Scientist: A tryptophan on a loop is the landmark of this site on our target, bacterial NADH-quinone oxidoreductase subunit C.

The target sequence is: MVQQPPSEGATQAADETPPPPPTDIDLVIERFPGSFVPSWRYADQMPTVRVMPEHIREAISWLRRECETRYDMLVDVGGSHWPDRDEPFEVTYILHSMSTNARIRVKCAVAAHGGELPVIPSIALIWSAANWPEREIYDMFGVEFTDHPDLRRILTPNDWEGHPLRKDFPLGEEPVEFYRSASSGV

The starting minibinder, 94 residues long, is: MEELVRREMEKLRGKMSEEEFEELQQLVFSIALSIRAIFKTYPPEKAARNVERVIREFIDSVREQDPELGRRLAPDLREMLRRMAEEIKRELAQ

This is the structural model for those sequences.
Amino acid sequence: MVQQPPSEGATQAADETPPPPPTDIDLVIERFPGSFVPSWRYADQMPTVRVMPEHIREAISWLRRECETRYDMLVDVGGSHWPDRDEPFEVTYILHSMSTNARIRVKCAVAAHGGELPVIPSIALIWSAANWPEREIYDMFGVEFTDHPDLRRILTPNDWEGHPLRKDFPLGEEPVEFYRSASSGV
Amino acid sequence: MEELVRREMEKLRGKMSEEEFEELQQLVFSIALSIRAIFKTYPPEKAARNVERVIREFIDSVREQDPELGRRLAPDLREMLRRMAEEIKRELAQ
Repeated sequence: MVQQPPSEGATQAADETPPPPPTDIDLVIERFPGSFVPSWRYADQMPTVRVMPEHIREAISWLRRECETRYDMLVDVGGSHWPDRDEPFEVTYILHSMSTNARIRVKCAVAAHGGELPVIPSIALIWSAANWPEREIYDMFGVEFTDHPDLRRILTPNDWEGHPLRKDFPLGEEPVEFYRSASSGV
Repeated sequence: MEELVRREMEKLRGKMSEEEFEELQQLVFSIALSIRAIFKTYPPEKAARNVERVIREFIDSVREQDPELGRRLAPDLREMLRRMAEEIKRELAQ
């Protein structure tokens, strides 16, 4: 009895592996147009997907409540600034499923246009744990979260200029003013 | 979809290492699926804008992961993705 009949070339066996079922990433890409996998080299190997701002609230809600995996814990919400991108402000969400121990990283990138603050839909009404991290990101990076229940600067006094964690290389100049409310403008 | 991505990626094979090629091809499959979802969801003008945004963000991601590779490949990748988008659009119209 032969368990491995064709080993000549071996290419056939590798190519005949049945396709895996859709992953949660595949489902996000299918449901929320414009989503994609942004990089191949994450050291933690956490599944990662970038989602367009217009879909971020619905995508997070779906991952939490409707996705079979049920990512029911918000582990982290972080912000970063990448000055060389066309969409230089990024918010990153890390979700965890307590029943499966699975994690997913969701990224959302936005730009400022015409001197207005970059804008992303808040998830704080879906997930109260996001309330404080979104306020912190607004305070540090100037990302405005629409429909946020309490958008206030947490870490920087009102009379200070700029958002201290933006990377404005190689300019050396800081923005003169940032709005601290939900209003748009410079 | 696999055949389209494989065919277009072969045009770039000589411009990167075999490891880079295999890794990039997997990401390009993700982008192709995203572009198809865009064309299936939005009217033509919004679909065009969203496809260009996805292409732009993808190129930025490649450049961030490997700046030298990104600088070397960005024009070729952009043109490849635009050709793929037109092919996907055409196939959906059938």

How do the two meet?

Colleague: Every structure and outcome here is computed rather than measured, so treat the effects on binding as plausible guesses. Binder helices 2 and 3 lie against the target loop running from P33 to R41, which includes that tryptophan, W40. Each mutant is compared with the template, the best design so far, and its mutations carry forward only if it does better.

Scientist: What does I31N do in helix 2?

Colleague: It is expected to enhance affinity, and becomes the template. The isoleucine rests on target F36, whereas asparagine lies against target V37 and hydrogen-bonds to its backbone, plausibly satisfying an exposed polar group. Binder S30 gives up its own bond to that backbone, while binder R36 gains a salt bridge to target E30.

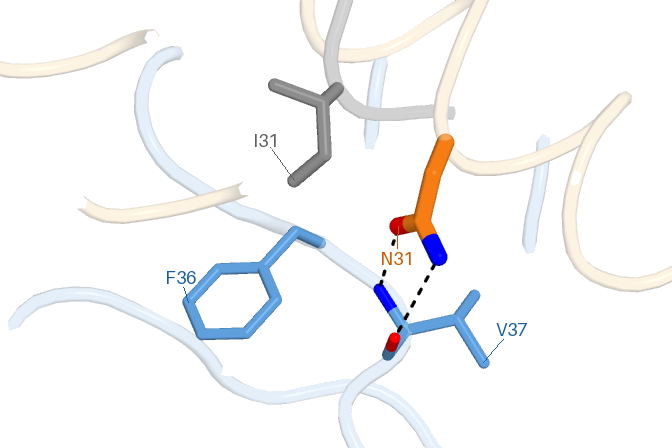
I31N is shown with the old side chain in gray, the new one in orange, and target F36 and V37 in blue. In every panel, a dashed line is a polar contact in that particular model; the description keeps to bonds found in a majority of the models.

Scientist: And Q26R, in the same helix?

Colleague: That is a predicted gain, so it joins the template. Neither glutamine nor arginine holds a steady contact with the target, which leaves the improvement unexplained.

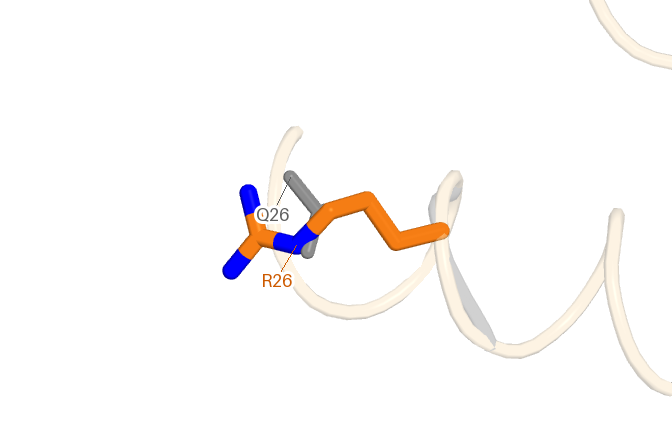
Q26R is shown with the old binder laid onto the new pose and no target residue close enough to draw.

Scientist: What about reversing a helix 2 charge with R36D?

Colleague: It is predicted to be strongly deleterious. The arginine's salt bridge to target E30 disappears, and aspartate finds no lasting partner. A short, negative side chain probably suits this acidic part of the target poorly.

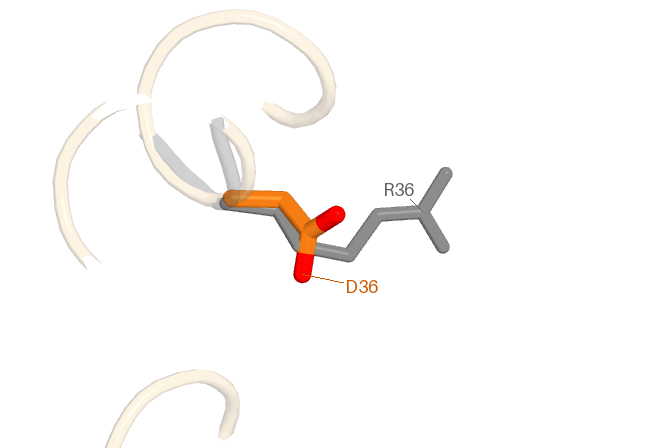
R36D is shown with the old binder superposed on the new pose and no target residue within drawing range.

Scientist: How does L33R fare, a turn away?

Colleague: It is predicted to be neutral, so leucine stays. Arginine keeps the leucine's contact with target D26 and adds salt bridges to target D26 and E30. Those may only repay the cost of ordering a flexible side chain and stripping away its water.

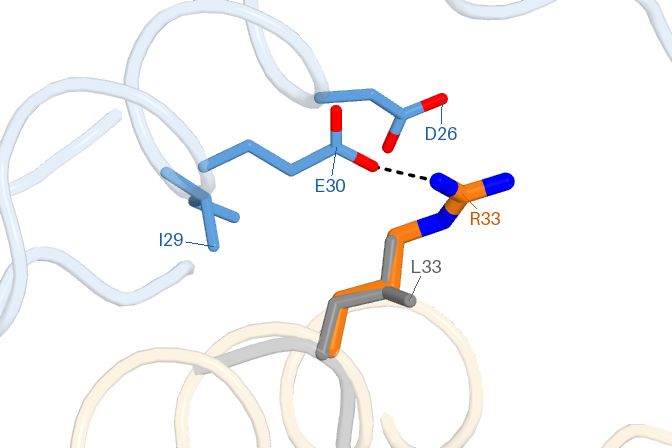
L33R appears beside target D26, I29 and E30.

Scientist: What if N31I restores the isoleucine?

Colleague: The mutant underperforms in silico. It trades the hydrogen bond to the target's V37 backbone for packing against F36, and binder L33 leaves target D26. This supports the idea that the position prefers a polar partner for the backbone.

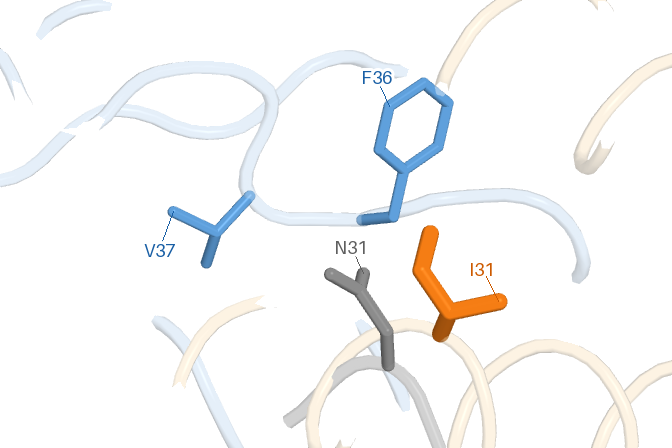
N31I appears with target F36 and V37.

Scientist: In helix 3, what does V54F do?

Colleague: It is expected to reduce affinity. Both side chains touch target F36, but the mutant loses the salt bridge from binder E57 to target R50 and the contact from binder S34 to target F36. Despite new contacts elsewhere, the larger ring may crowd its neighbours.

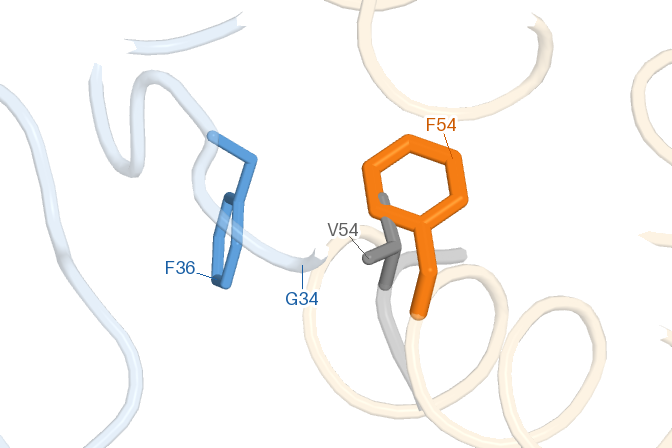
V54F is drawn with target G34 and F36.

Scientist: And S30N, in helix 2?

Colleague: A large predicted loss. Serine hydrogen-bonds to target D26 and touches target V37. Asparagine lies against target I29 and V37 without that bond, and binder N31 stops packing against V37. The small hydroxyl seems to fit where a longer amide does not.

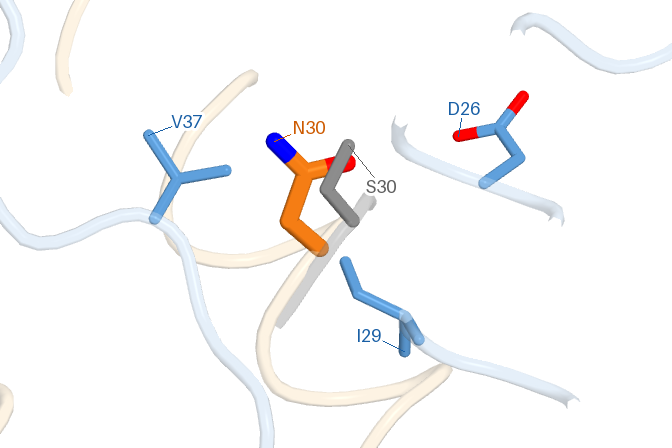
S30N is drawn with target D26, I29 and V37.

Scientist: What happens with R53F and E57R together in helix 3?

Colleague: The pair is expected to reduce affinity sharply. Phenylalanine exchanges a hydrogen bond to the target's G34 backbone for packing against its F36 and R50. E57R removes the salt bridge to target R50 and, while ending the like-charge proximity to target D86 and E87, puts a positive charge near target R85. Either mutation could be responsible.

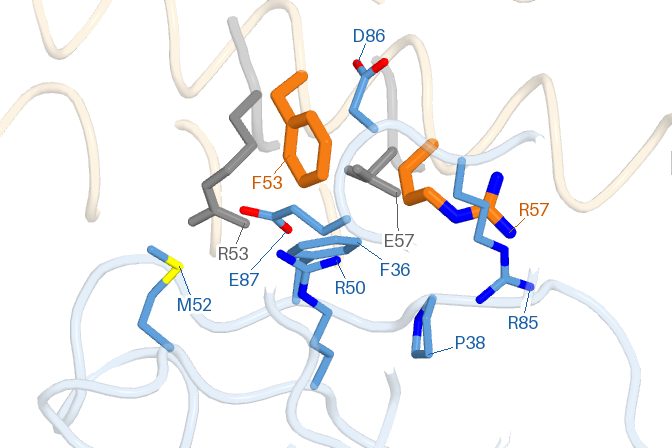
R53F and E57R are shown among target F36, R50, R85, D86 and E87.

Scientist: How about S34L in helix 2 with E64A in helix 3?

Colleague: This mutant underperforms badly in silico, and its placement on the target is uncertain. In the template, serine bonds to the target's S35 backbone and touches F36, while glutamate pairs with target R85. Neither replacement side chain can make those polar bonds, but the blame cannot be divided.

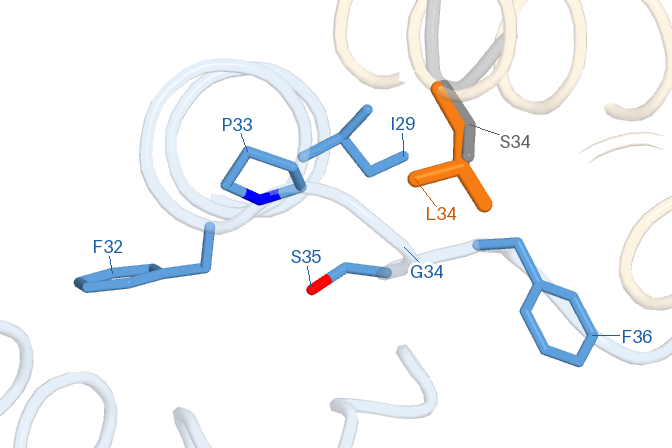
S34L is laid onto the earlier design's pose, beside target I29 and F32 through F36.

Scientist: And N31A with R36T?

Colleague: That combination is predicted to be deleterious. Neither new side chain keeps a steady hold on the target, so the bond to its V37 backbone and the salt bridge to its E30 both go. Each loss may contribute.

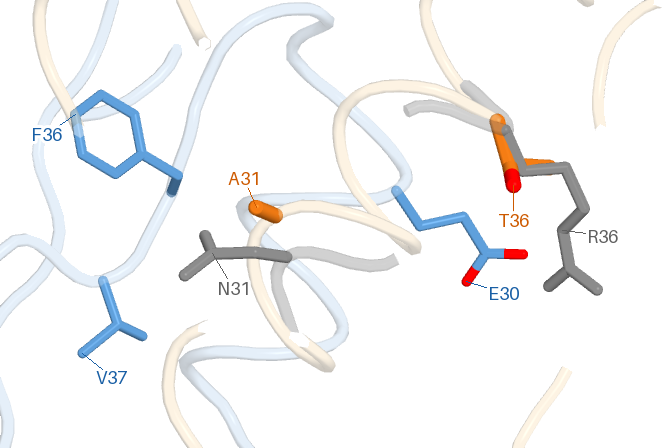
N31A and R36T appear with target E30, F36 and V37.

Scientist: What does E57W do?

Colleague: It brings a large predicted loss. Tryptophan touches target F36, R50, M52 and E87, and even hydrogen-bonds to E87, but it gives up the glutamate's salt bridge to target R50. The charge pair may matter more than the added surface, or the ring may be too bulky.

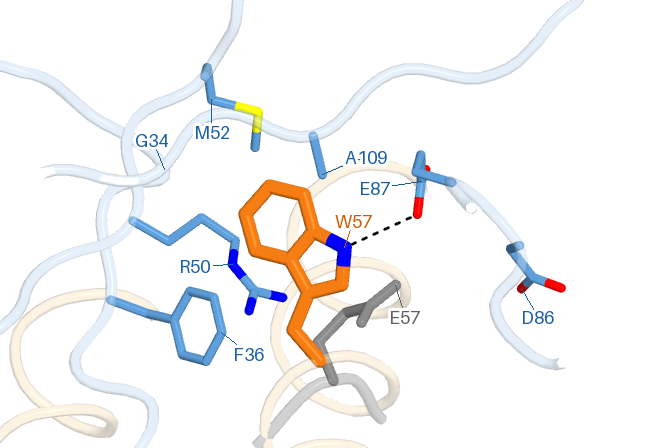
E57W is shown among target F36, R50, M52 and E87.

Scientist: What about E23D with L27P, both in helix 2?

Colleague: The mutant outperforms in silico and becomes the template. Aspartate keeps the salt bridge to target R41 and also packs against target W40 and R41. Leucine spans target V37, S39 and W40, whereas proline touches only W40. Binder F58 and Q65 also gain contacts with that tryptophan. Proline usually strains a helix, so a closer fit around W40 may compensate, though neither mutation can be credited alone.

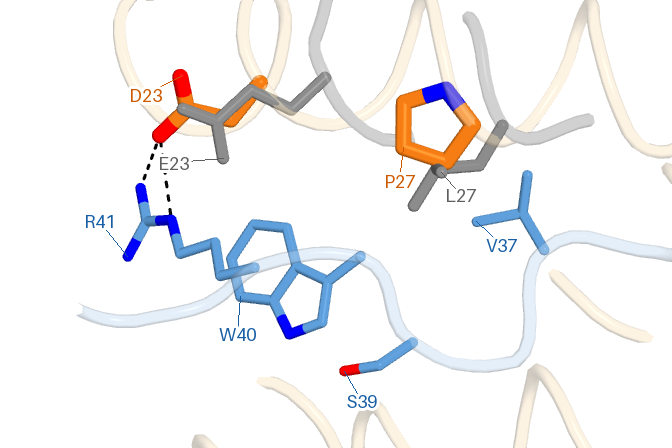
E23D and L27P are drawn with target V37, S39, W40 and R41.

Scientist: How does D66M fare, in the loop after helix 3?

Colleague: It is expected to reduce affinity greatly. Aspartate only grazes target W40 and R41, and methionine settles against both. However, binder D23 loses its packing there, and binder N31 loses its bond to the target backbone. The new contact seems to displace more useful ones.

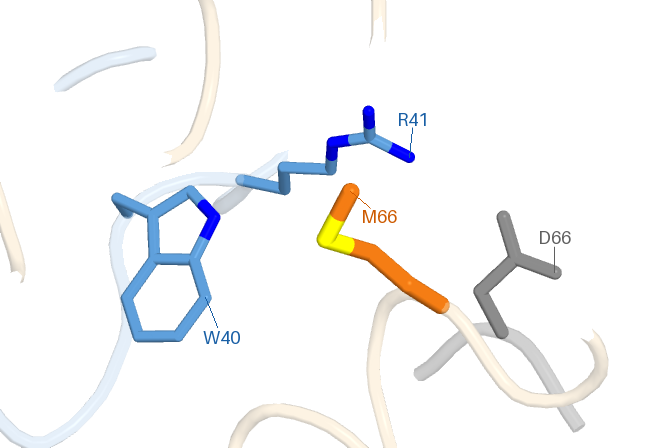
D66M appears beside target W40 and R41.

Scientist: And R26Y?

Colleague: It is predicted to be highly deleterious. Arginine merely brushes target T23, while tyrosine bonds to target D26 and leans on target V37. Binder S30 and N31 lose their hydrogen bonds to those same residues, which suggests that tyrosine competes for their partners.

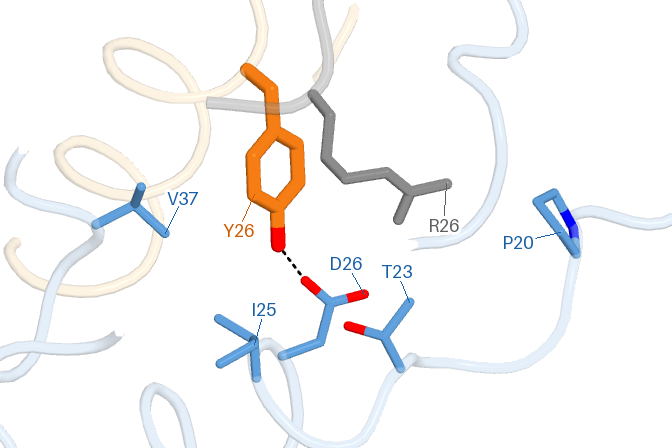
R26Y is shown with target T23, I25, D26 and V37.

Scientist: What does I38T do, further along helix 2?

Colleague: Predicted affinity is essentially unchanged, and the template keeps isoleucine. That side chain rests on target G34, which threonine hardly reaches, so the contact probably contributes little.

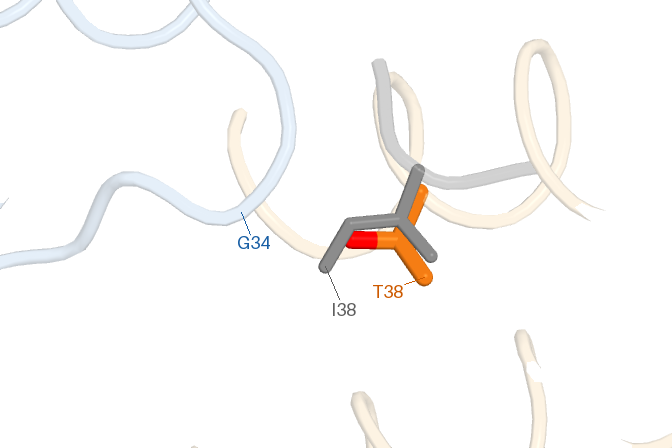
I38T appears next to target G34.

Scientist: What about N31L with A37E, also in helix 2?

Colleague: Together they give a large predicted loss. Leucine drops the bond to the target's V37 backbone and makes no stable contact in its place. Alanine only skims target I29 and P33, whereas glutamate presses against target I29 and E30, bringing acid next to acid. Both changes could hurt.

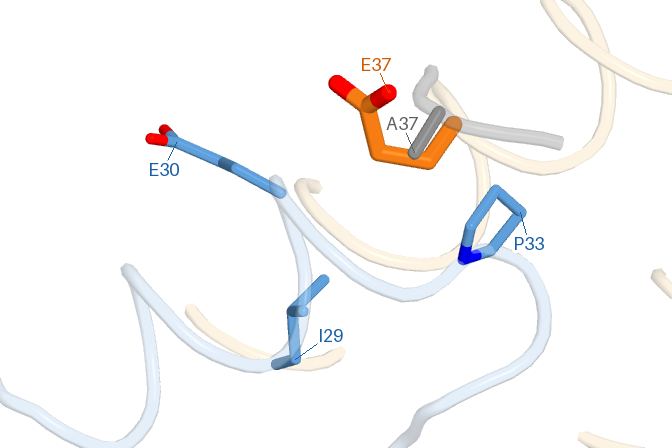
A37E is drawn with target I29, E30 and P33.

Scientist: And N31V with R56H in helix 3?

Colleague: That mutant underperforms in silico. Valine touches target F36 instead of bonding to the V37 backbone, and histidine turns the salt bridge with target D86 into a hydrogen bond. The binder also shifts on the target, making the cause harder to assign.

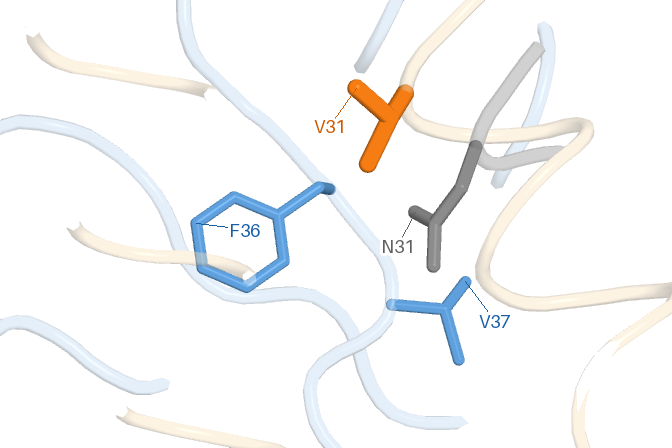
N31V is shown beside target F36 and V37.

Scientist: How does E3R in helix 1 do alongside N31L?

Colleague: The pair is expected to reduce affinity substantially. Binder position 3 has no steady target contact with either charge. Leucine lies on target F36 without the backbone bond, and binder F58 and Q65 lose contacts with target W40. N31L is the likelier cause, although it is not isolated here.

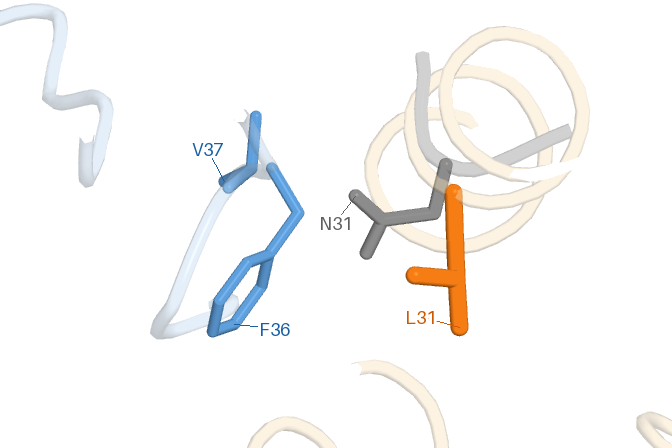
N31L is drawn with target F36 and V37.

Scientist: Which design comes out best overall?

Colleague: The one carrying E23D, Q26R, L27P and I31N. It far outperforms the starting design in silico, and its interface is predicted with confidence.

Its sequence is: MEELVRREMEKLRGKMSEEEFEDLQRPVFSNALSIRAIFKTYPPEKAARNVERVIREFIDSVREQDPELGRRLAPDLREMLRRMAEEIKRELAQ

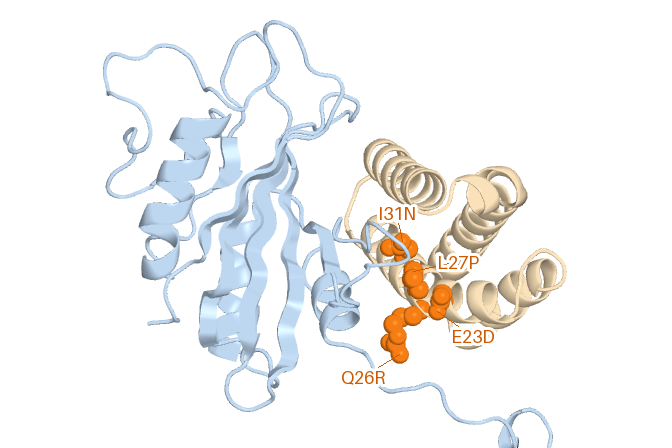
The whole final complex shows the target in pale blue and the binder in pale orange, with side chains that differ from the start as orange spheres.

Scientist: So what does this target want from a binder?

Colleague: The predictions favor compact polar side chains along helix 2: binder N31 for the target's V37 backbone, binder S34 for its S35 backbone, and binder S30 for its D26. They favor enclosing target W40, here with binder D23, L24, P27, F58, V62 and L69, plus a hydrogen bond from Q65. A modest hydrophobic side chain, binder V54, suits target F36. Matching charges complete the interface, with binder D23, R36, R56 and E57 pairing with target R41, E30, D86 and R50, respectively. Arginine is also preferred at binder position 26, for no clear structural reason.

They disfavor hydrophobic residues at binder position 31, an acid at 36, and replacing the glutamate at 57. Aromatic rings at binder positions 26 and 54, or methionine at 66, also fare poorly in silico, apparently because they make their contacts at the expense of existing ones.